A binder at this site on a bacterial ATP-binding cassette domain-containing protein faces mixed chemistry: lysines and arginines lie among exposed hydrophobic side chains, beside a glycine-rich loop lined with backbone amides. The binder is a 126-residue nanobody, numbered sequentially along its chain, as is the target. All structures and outcomes here are computed, and none is measured.

Target: MIEAVALAKRFKQFDAVKNVTFHANAGEVFGLLGPNGAGKTTTLRMLATIITPTSGTATVSGYDVRTQKDAVRSRLGILVENAGLYAHSTAREHLRYVGNLHGLDGATLEQHIDHLIDVLDMRDFADRRAQNFSRGMIRKVVMGMALVHDPANVILDEPTQGLDVVSTRTVRSIISRFRAEGRCVVMSTHLMDEVERLCDRIAIVHRGEILEQGTPGELVEKYGADSLESAFVEIVGARALLDEAEREALKANRS

Starting nanobody, the initial baseline: DVQLVESGGGLVQAGGSLRVSCAASGRIDDDYIMGWFRQAPGKEREFVAAIYWGEDFTYYADSVKGRFTISRDSAKNTVYLQMNSLKPEDTAVYYCAAGLLDDSSDYSDPSSYSYWGQGTQVTVSS

In silico complex, binder last:
């Protein structure tokens, strides 16, 4: 379970995340949907303990991201940064290296690596050196590295971005498998299609805030929309009108 | 404002080691990312390594993973790059960079960094 309560991050004069509250359960794919720059990546970085929240709280499997970082990290697989691979190492060697960092070794680790190679569709290149791997091949290896310690929770920032059609389908299948295995998944995307295919519940993120959250069906129904895309436009449009009214009120007070 | 001064560059034989340093003047805090970039003659500046100042998360270019280590000393306001198993291909001017984090920051993208040092030359002879 991943939980955020009034989570906020301010970078000097810029409020990247203002007040974000949500939870994601075991066996659930929770999506953060919104445009680039909305605060999705910053939110995920705070949950992943890469940056410290300015205020609010967050827990991963009940462990606090501020005060229990090692416990959080051991229970979390992350794909949040643009990670590269060692060009002279094989995919299998990458998985083994990270497994060793988590204190795993021996035949048990090798069996788990073989399993990951199979479920991540890496059999054709698992023992090739990573030099010149495609973006899709790299993505699969990085996902495997995130899973080698068998985390109950997974955080994915734009997991299909920049992939061709075939690789995108493979990554989607992997995310659906995480749900089926009972893992807690939080992912970000700006693509309504990803949400409709993958997410059980979502939060619509705009300018560092959650405007709405629920199942895609609930949001479509609430706004009387024909699609999630139409609901999204209405939700963001309604907020834009409120923001404009507030700006006009502030101008009147400054005069 | 942040000013960055690199030091520790020089000439080293292939297979050797070298450590470069970057001293920052001005306040570096948990909202910063620090990076090392390098530029060989006739090439564009490329990412080498980065470190999140607050949480001590580190990232490396593929070409240097396992050979280079970025670290920091917050008391001295200094970032280090330990370069081991050096190759002639590592010959370049090494630049220290600092950037304020935001939602669009990418540790490997030079545009995410607002402050740059003057550079220090590292030359690896065969």
């Amino acid at each position: 379970m991943i939980e955020a309560v009034a989570l906020a991050k301010r970078f000097k004069q810029f409020d990247a995340v203002k007040n974000v509250t949500f939870h994601a359960n075991a066996g659930e794919v929770f999506g953060l949907l919104g445009p680039n720059g909305a605060g999705k990546t910053t939110t995920l970085r705070m949950l992943a303990t890469i940056i410290t929240p300015t205020s609010g709280t967050a827990t991963v499997s009940g462990y606090d991201v501020r005060t229990q970082k090692d416990a959080v990290r051991s229970r979390l697989g992350i794909l949040v940064e643009n990670a590269g691979l060692y060009a002279h190492s094989t995919a299998r060697e990458h998985l083994r290296y990270v497994g060793n960092l988590h204190g795993l070794d021996g035949a048990t680790l090798e069996q788990h690596i073989d399993h990951l190679i199979d479920v991540l569709d890496m059999r054709d290149f698992a023992d090739r050196r990573a030099q010149n791997f495609s973006r899709g091949m790299i993505r699969k290896v990085v996902m495997g590295m995130a899973l080698v310690h068998d985390p109950a929770n997974v955080i994915l920032d734009e997991p299909t971005q920049g992939l061709d059609v075939v690789s995108t389908r493979t990554v989607r299948s992997i995310i659906s498998r995480f749900r089926a295995e009972g893992r807690c998944v939080v992912m970000s995307t700006h693509l309504m299609d990803e949400v409709e295919r993958l997410c059980d519940r979502i939060a619509i993120v705009h300018r560092g805030e959650i405007l709405e959250q629920g199942t895609p069906g609930e949001l479509v129904e609430k706004y009387g929309a024909d699609s999630l895309e139409s609901a999204f436009v209405e939700i963001v449009g309604a907020r834009a009108l409120l923001d404009e009214a507030e700006r006009e009120a502030l101008k009147a007070n400054r005069s | 404002d942040v000013q960055l001064v690199e030091s520790g560059g020089g000439l080293v034989q292939a297979g050797g080691s070298l450590r470069v340093s970057c001293a920052a003047s001005g306040r570096i805090d948990d909202d910063y990312i620090m990076g090392w970039f390098r530029q060989a003659p006739g090439k564009e500046r490329e990412f080498v390594a980065a470190i999140y100042w607050g949480e001590d998360f580190t990232y490396y270019a593929d070409s240097v993973k396992g050979r280079f280590t970025i670290s920091r000393d917050s008391a001295k306001n200094t970032v280090y790059l330990q370069m081991n198993s050096l190759k002639p291909e590592d010959t370049a001017v090494y630049y220290c960079a600092a950037g304020l984090l935001d939602d669009s920051s990418d540790y490997s993208d030079p545009s995410s960094y607002s402050y740059w040092g003057q550079g220090t030359q590292v030359t690896v002879s065969s």

The first mutant combines L101A and Y107F in CDR3, and predicted binding is weaker. In the baseline, Leu101 rests on target Phe11, while Tyr107 hydrogen-bonds to the backbone of target Asn82 and Ala83. The mutant has no reliable pose. Alanine offers less hydrophobic surface and phenylalanine lacks the hydroxyl, so either loss could matter.

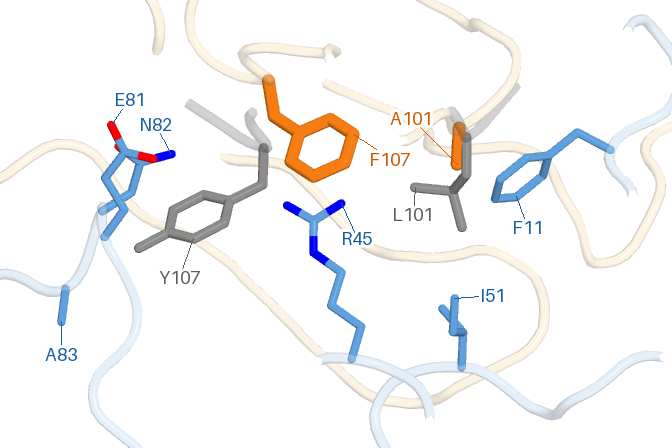
L101A and Y107F near target Phe11, Asn82 and Ala83, with old side chains gray, new ones orange and target residues blue. Only one of the repeated predictions is pictured each time, with dashes for its possible hydrogen bonds; the discussion ignores those that don't recur across predictions.

With E55D and L101V, predicted binding is much weaker. Glu55 of CDR2 forms salt bridges with target Lys69 and Arg73 and a hydrogen bond with Thr52. Aspartate keeps the charge but may fall short of these partners, just as valine may fall short of Phe11. No dependable pose emerges to distinguish these possibilities.

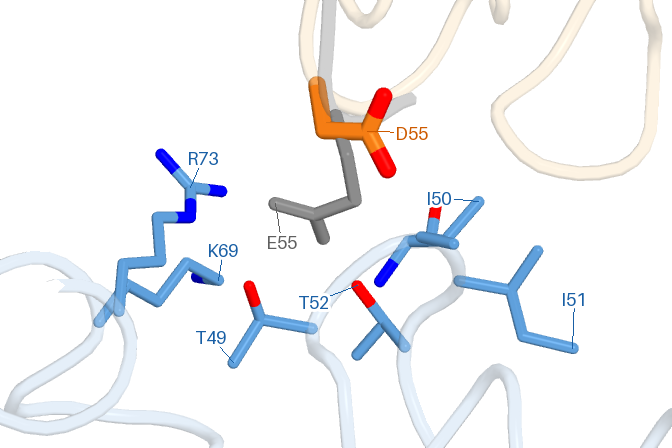
E55D laid onto the baseline pose, near target Thr52, Lys69 and Arg73.

L101I alone gives weaker predicted binding, and the nanobody cannot be placed with confidence. Isoleucine matches leucine in size but branches closer to the backbone, which suggests that the contact with target Phe11 depends on shape as well as hydrophobicity.

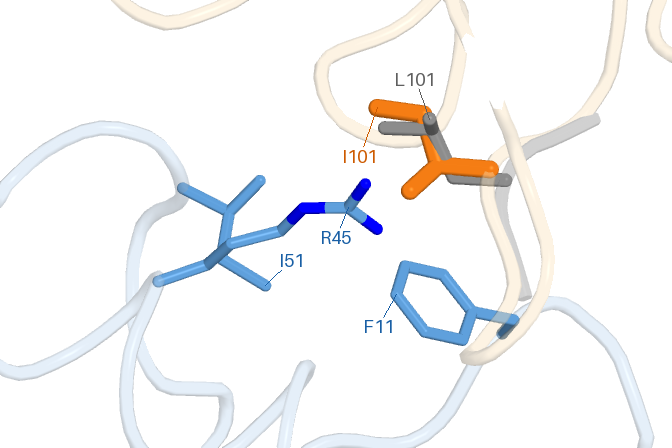
L101I beside target Phe11, Arg45 and Ile51.

Pairing D102E with S105Y in CDR3 makes predicted binding far weaker. Asp102 lies against target Phe14, and Ser105 hydrogen-bonds through its own backbone to target Arg45. Both replacements are larger and could crowd the loop, although the mutant's pose is too uncertain to show this.

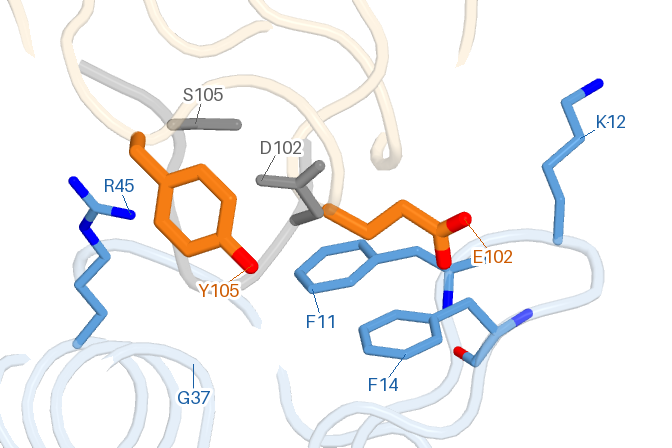
D102E and S105Y laid onto the baseline pose, near target Phe14 and Arg45.

Predicted binding is stronger with D31S and S105T. In CDR1, Asp31 had a salt bridge with target Lys9. Ser31 gives this up, keeps the contact with Phe11, and now touches Lys12 and hydrogen-bonds to its backbone. The binder's Asp29 and Asp30 pair with target Lys12 and Lys9, respectively, so neighboring acids appear to compensate. Thr105 retains the backbone bond to target Arg45. Neither edit can be credited separately, and both enter the baseline.

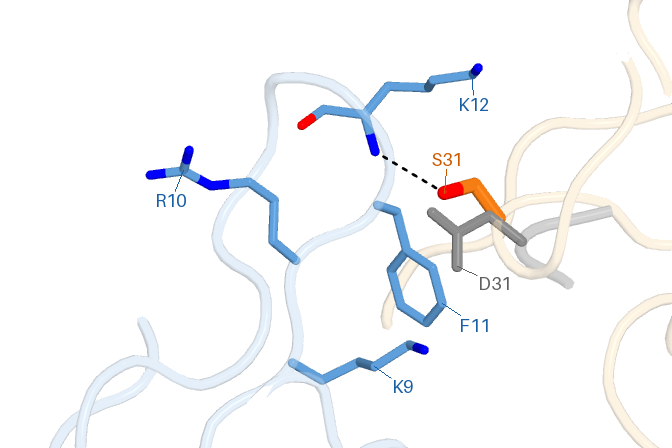
D31S beside target Lys9, Phe11 and Lys12.

The mutant carrying Y32I and Y107D shows much weaker predicted binding. Tyr32 of CDR1 leans on target Lys12, while Tyr107 lies against target Glu81 and bonds to the Asn82 backbone. Both rings disappear, and no trustworthy pose remains. Asp107 would also bring a negative charge near Glu81, a plausible source of repulsion.

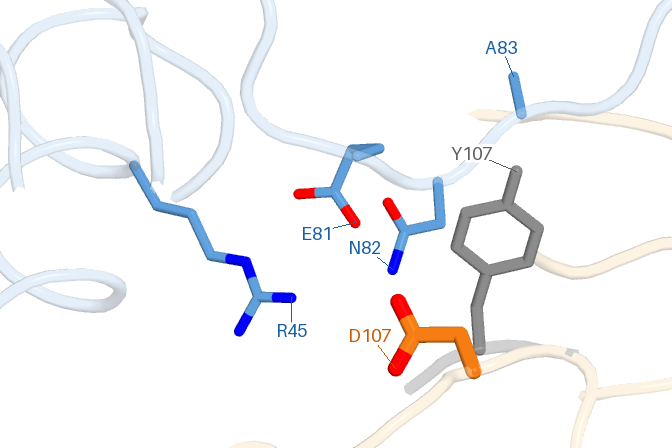
Y107D laid onto the baseline pose, near target Arg45, Glu81 and Asn82.

L100I in CDR3 makes predicted binding stronger and is carried forward. Like the leucine, Ile100 packs against target Lys12, whose long hydrocarbon stem suits a nonpolar partner. Elsewhere, the binder's Glu55 regains its salt bridge with target Arg73, which the preceding baseline lacked. The local contacts do not explain the gain, though a subtle shift in the loop might.

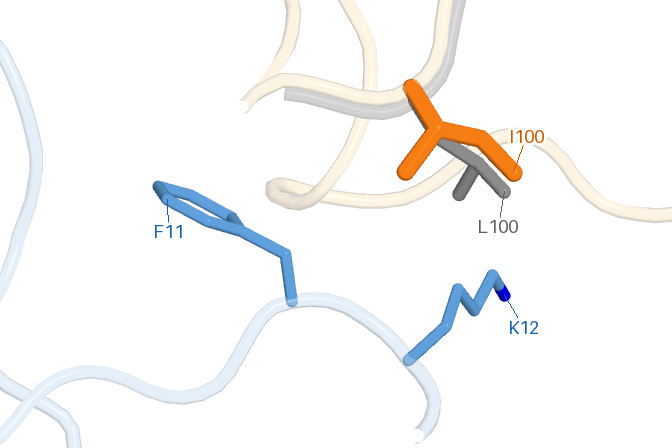
L100I beside target Phe11 and Lys12.

For E55F with F57K, both in CDR2, predicted binding is far weaker. The baseline sets Glu55 against target Lys69 and Arg73, and Phe57 against Thr49, Ile50 and Arg73. The mutant docks differently, with Phe55 on target Phe14, Ala16 and Gly37, and Lys57 also on Phe14. Removing an acid and adding a base probably makes the original, positively charged patch unfavorable.

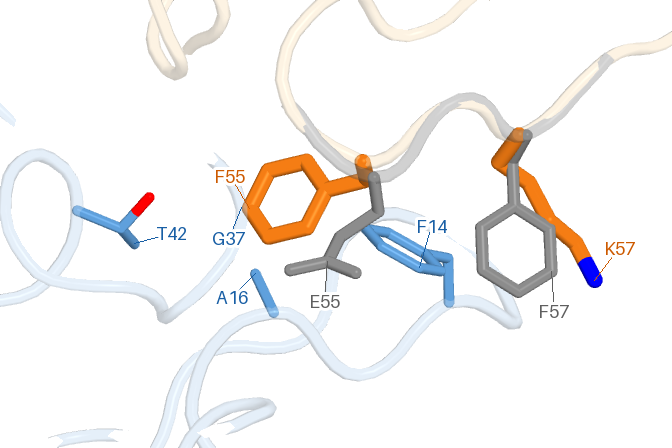
E55F and F57K, with the old binder laid onto the new pose, near target Phe14, Ala16 and Gly37.

S31D together with F57V leaves predicted binding much weaker. Asp31 recovers the salt bridge to target Lys9, but the binder's Asp30 loses its own, so the lysine merely changes partners. Val57 still touches target Ile50 but misses Thr49 and Arg73, and the binder's Asp103 loses its packing on target Thr41. The smaller side chain at 57 is a plausible cost, though it is not tested alone.

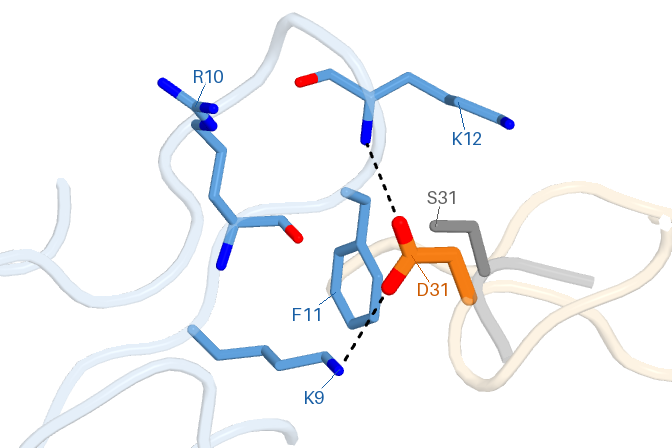
S31D beside target Lys9, Phe11 and Lys12.

Combining Y32W and E55K yields far weaker predicted binding and no credible pose. Lys55 would put a positive charge where glutamate paired with target Lys69 and Arg73, making repulsion likely. The bulkier Trp32 may also fit less well than tyrosine against target Lys12.

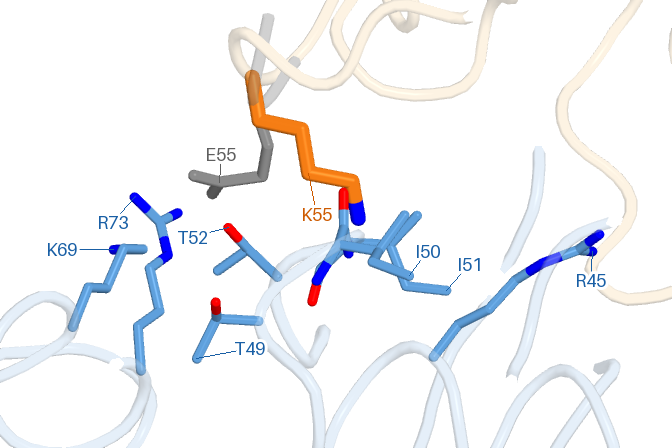
E55K laid onto the baseline pose, near target Thr52, Lys69 and Arg73.

Predicted binding becomes much weaker with the single CDR3 edit D103S. In the baseline, Asp103 hydrogen-bonds to the target backbone from Ala38 through Thr42 and to the Thr42 side chain. This stretch belongs to the Walker A motif, which normally cradles the phosphates of ATP. A carboxylate plausibly stands in for phosphate, whereas serine is shorter and neutral, and the model finds no settled pose for the mutant.

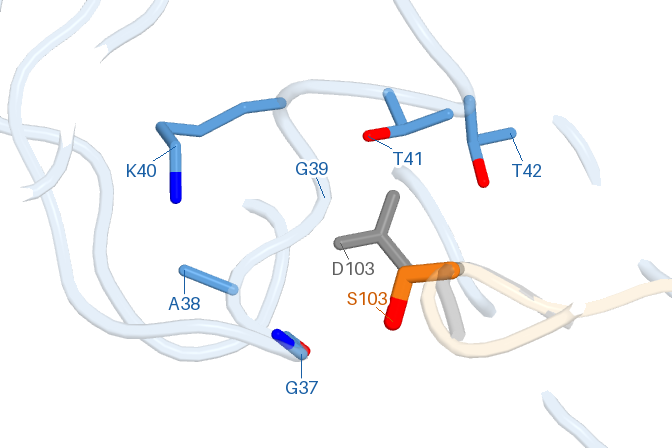
D103S laid onto the baseline pose, beside target residues Gly37 to Thr42.

When D29E accompanies Y52R, predicted binding is far weaker and the pose is unresolved. Asp29 had paired with target Lys12, and Tyr52 of CDR2 had hydrogen-bonded to target Arg45 and Glu81 while covering Ile50 and Ile51. Arginine might pair with Glu81, but it would also bring charge near Arg45 and the isoleucines. The longer acid at 29 could contribute too.

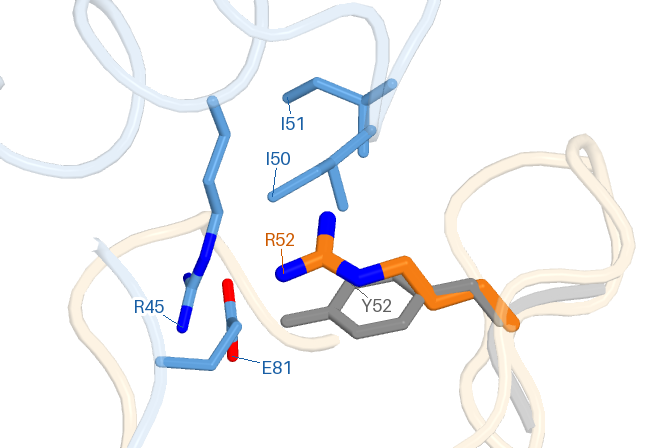
Y52R laid onto the baseline pose, near target Arg45, Ile50, Ile51 and Glu81.

D103Y on its own makes predicted binding much weaker, with no convincing placement. Tyrosine is long and can hydrogen-bond, but it is bulky and uncharged. Together with the serine result, this suggests that the target's glycine-rich loop favors a compact anion.

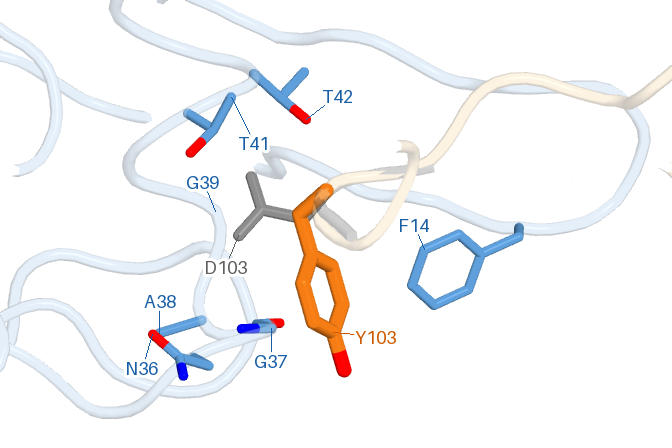
D103Y laid onto the baseline pose, near target Phe14, Gly37, Gly39 and Thr42.

With Y52L and Y59L in CDR2, predicted binding is stronger, and both edits join the baseline. Leu52 keeps the contact with target Ile50 but gives up Ile51 and the hydrogen bonds to Arg45 and Glu81. At 59, the contact moves from target Glu81 to Ala83, which framework Phe47 now also touches. The binder's Asp56 gains a salt bridge with target Arg73, and Glu55 gains a bond to the Thr52 backbone while losing some packing. The bridge from binder Asp30 to target Lys9 disappears. Smaller nonpolar side chains may let this face settle more favorably, but their separate effects are unknown.

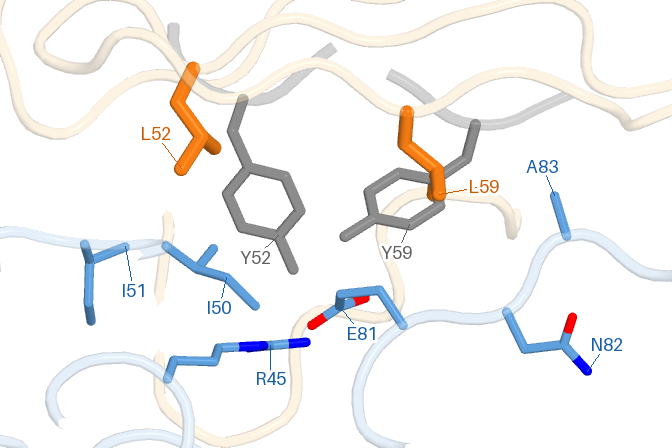
Y52L and Y59L near target Arg45, Ile50, Glu81 and Ala83.

L52Y with I100Y produces far weaker predicted binding and no reliable pose. Rings replace the aliphatic side chains that lay against target Ile50 and Lys12, respectively. Earlier baselines accommodate Tyr52, so crowding by Tyr100 is the likelier explanation, although Tyr52 may fit differently alongside Leu59.

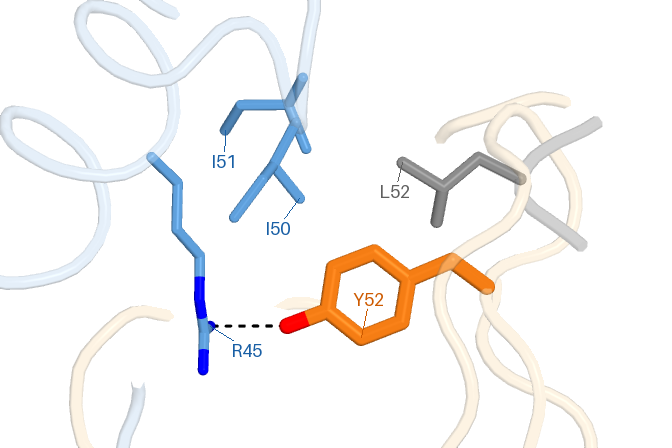
L52Y beside target Arg45, Ile50 and Ile51.

The best design overall carries D31S, Y52L, Y59L, L100I and S105T. Its predicted binding is much stronger than that of the starting nanobody, and its interface is modelled with confidence.

Final nanobody: DVQLVESGGGLVQAGGSLRVSCAASGRIDDSYIMGWFRQAPGKEREFVAAILWGEDFTLYADSVKGRFTISRDSAKNTVYLQMNSLKPEDTAVYYCAAGILDDSTDYSDPSSYSYWGQGTQVTVSS

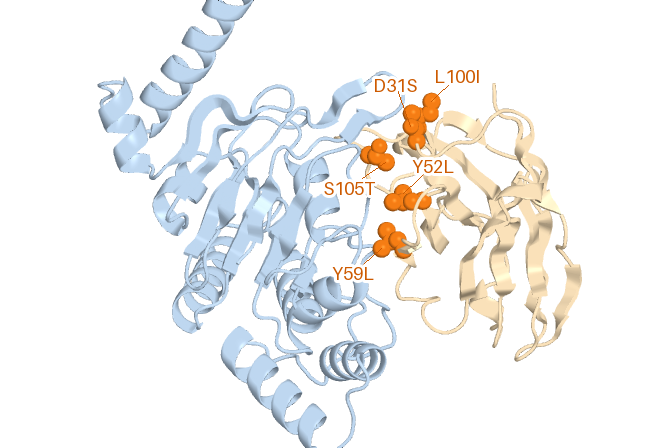
The whole final complex, with the target pale blue, the binder pale orange and side chains that differ from the start as orange spheres.

The predictions favor a binder that answers this target with well-placed acids and closely fitted hydrophobic side chains. The clearest preferences, from single edits, are Asp103 in the target's Gly37 to Thr42 loop, Leu101 on target Phe11, and isoleucine over leucine at 100 against target Lys12. The binder's Glu55, Asp56 and Asp29 meet target Lys69, Arg73 and Lys12, respectively. Paired edits support, less directly, leucines at 52 and 59 against target Ile50 and Ala83, small polar residues at 31 and 105, and retention of the rings at 32, 57 and 107.

The same predictions argue against replacing Asp103 with a neutral residue or putting a shorter or beta-branched side chain at 101. More tentatively, they disfavor positive charge at 52, 55 or 57, an acid at 107, and bulky rings at 100 or 105.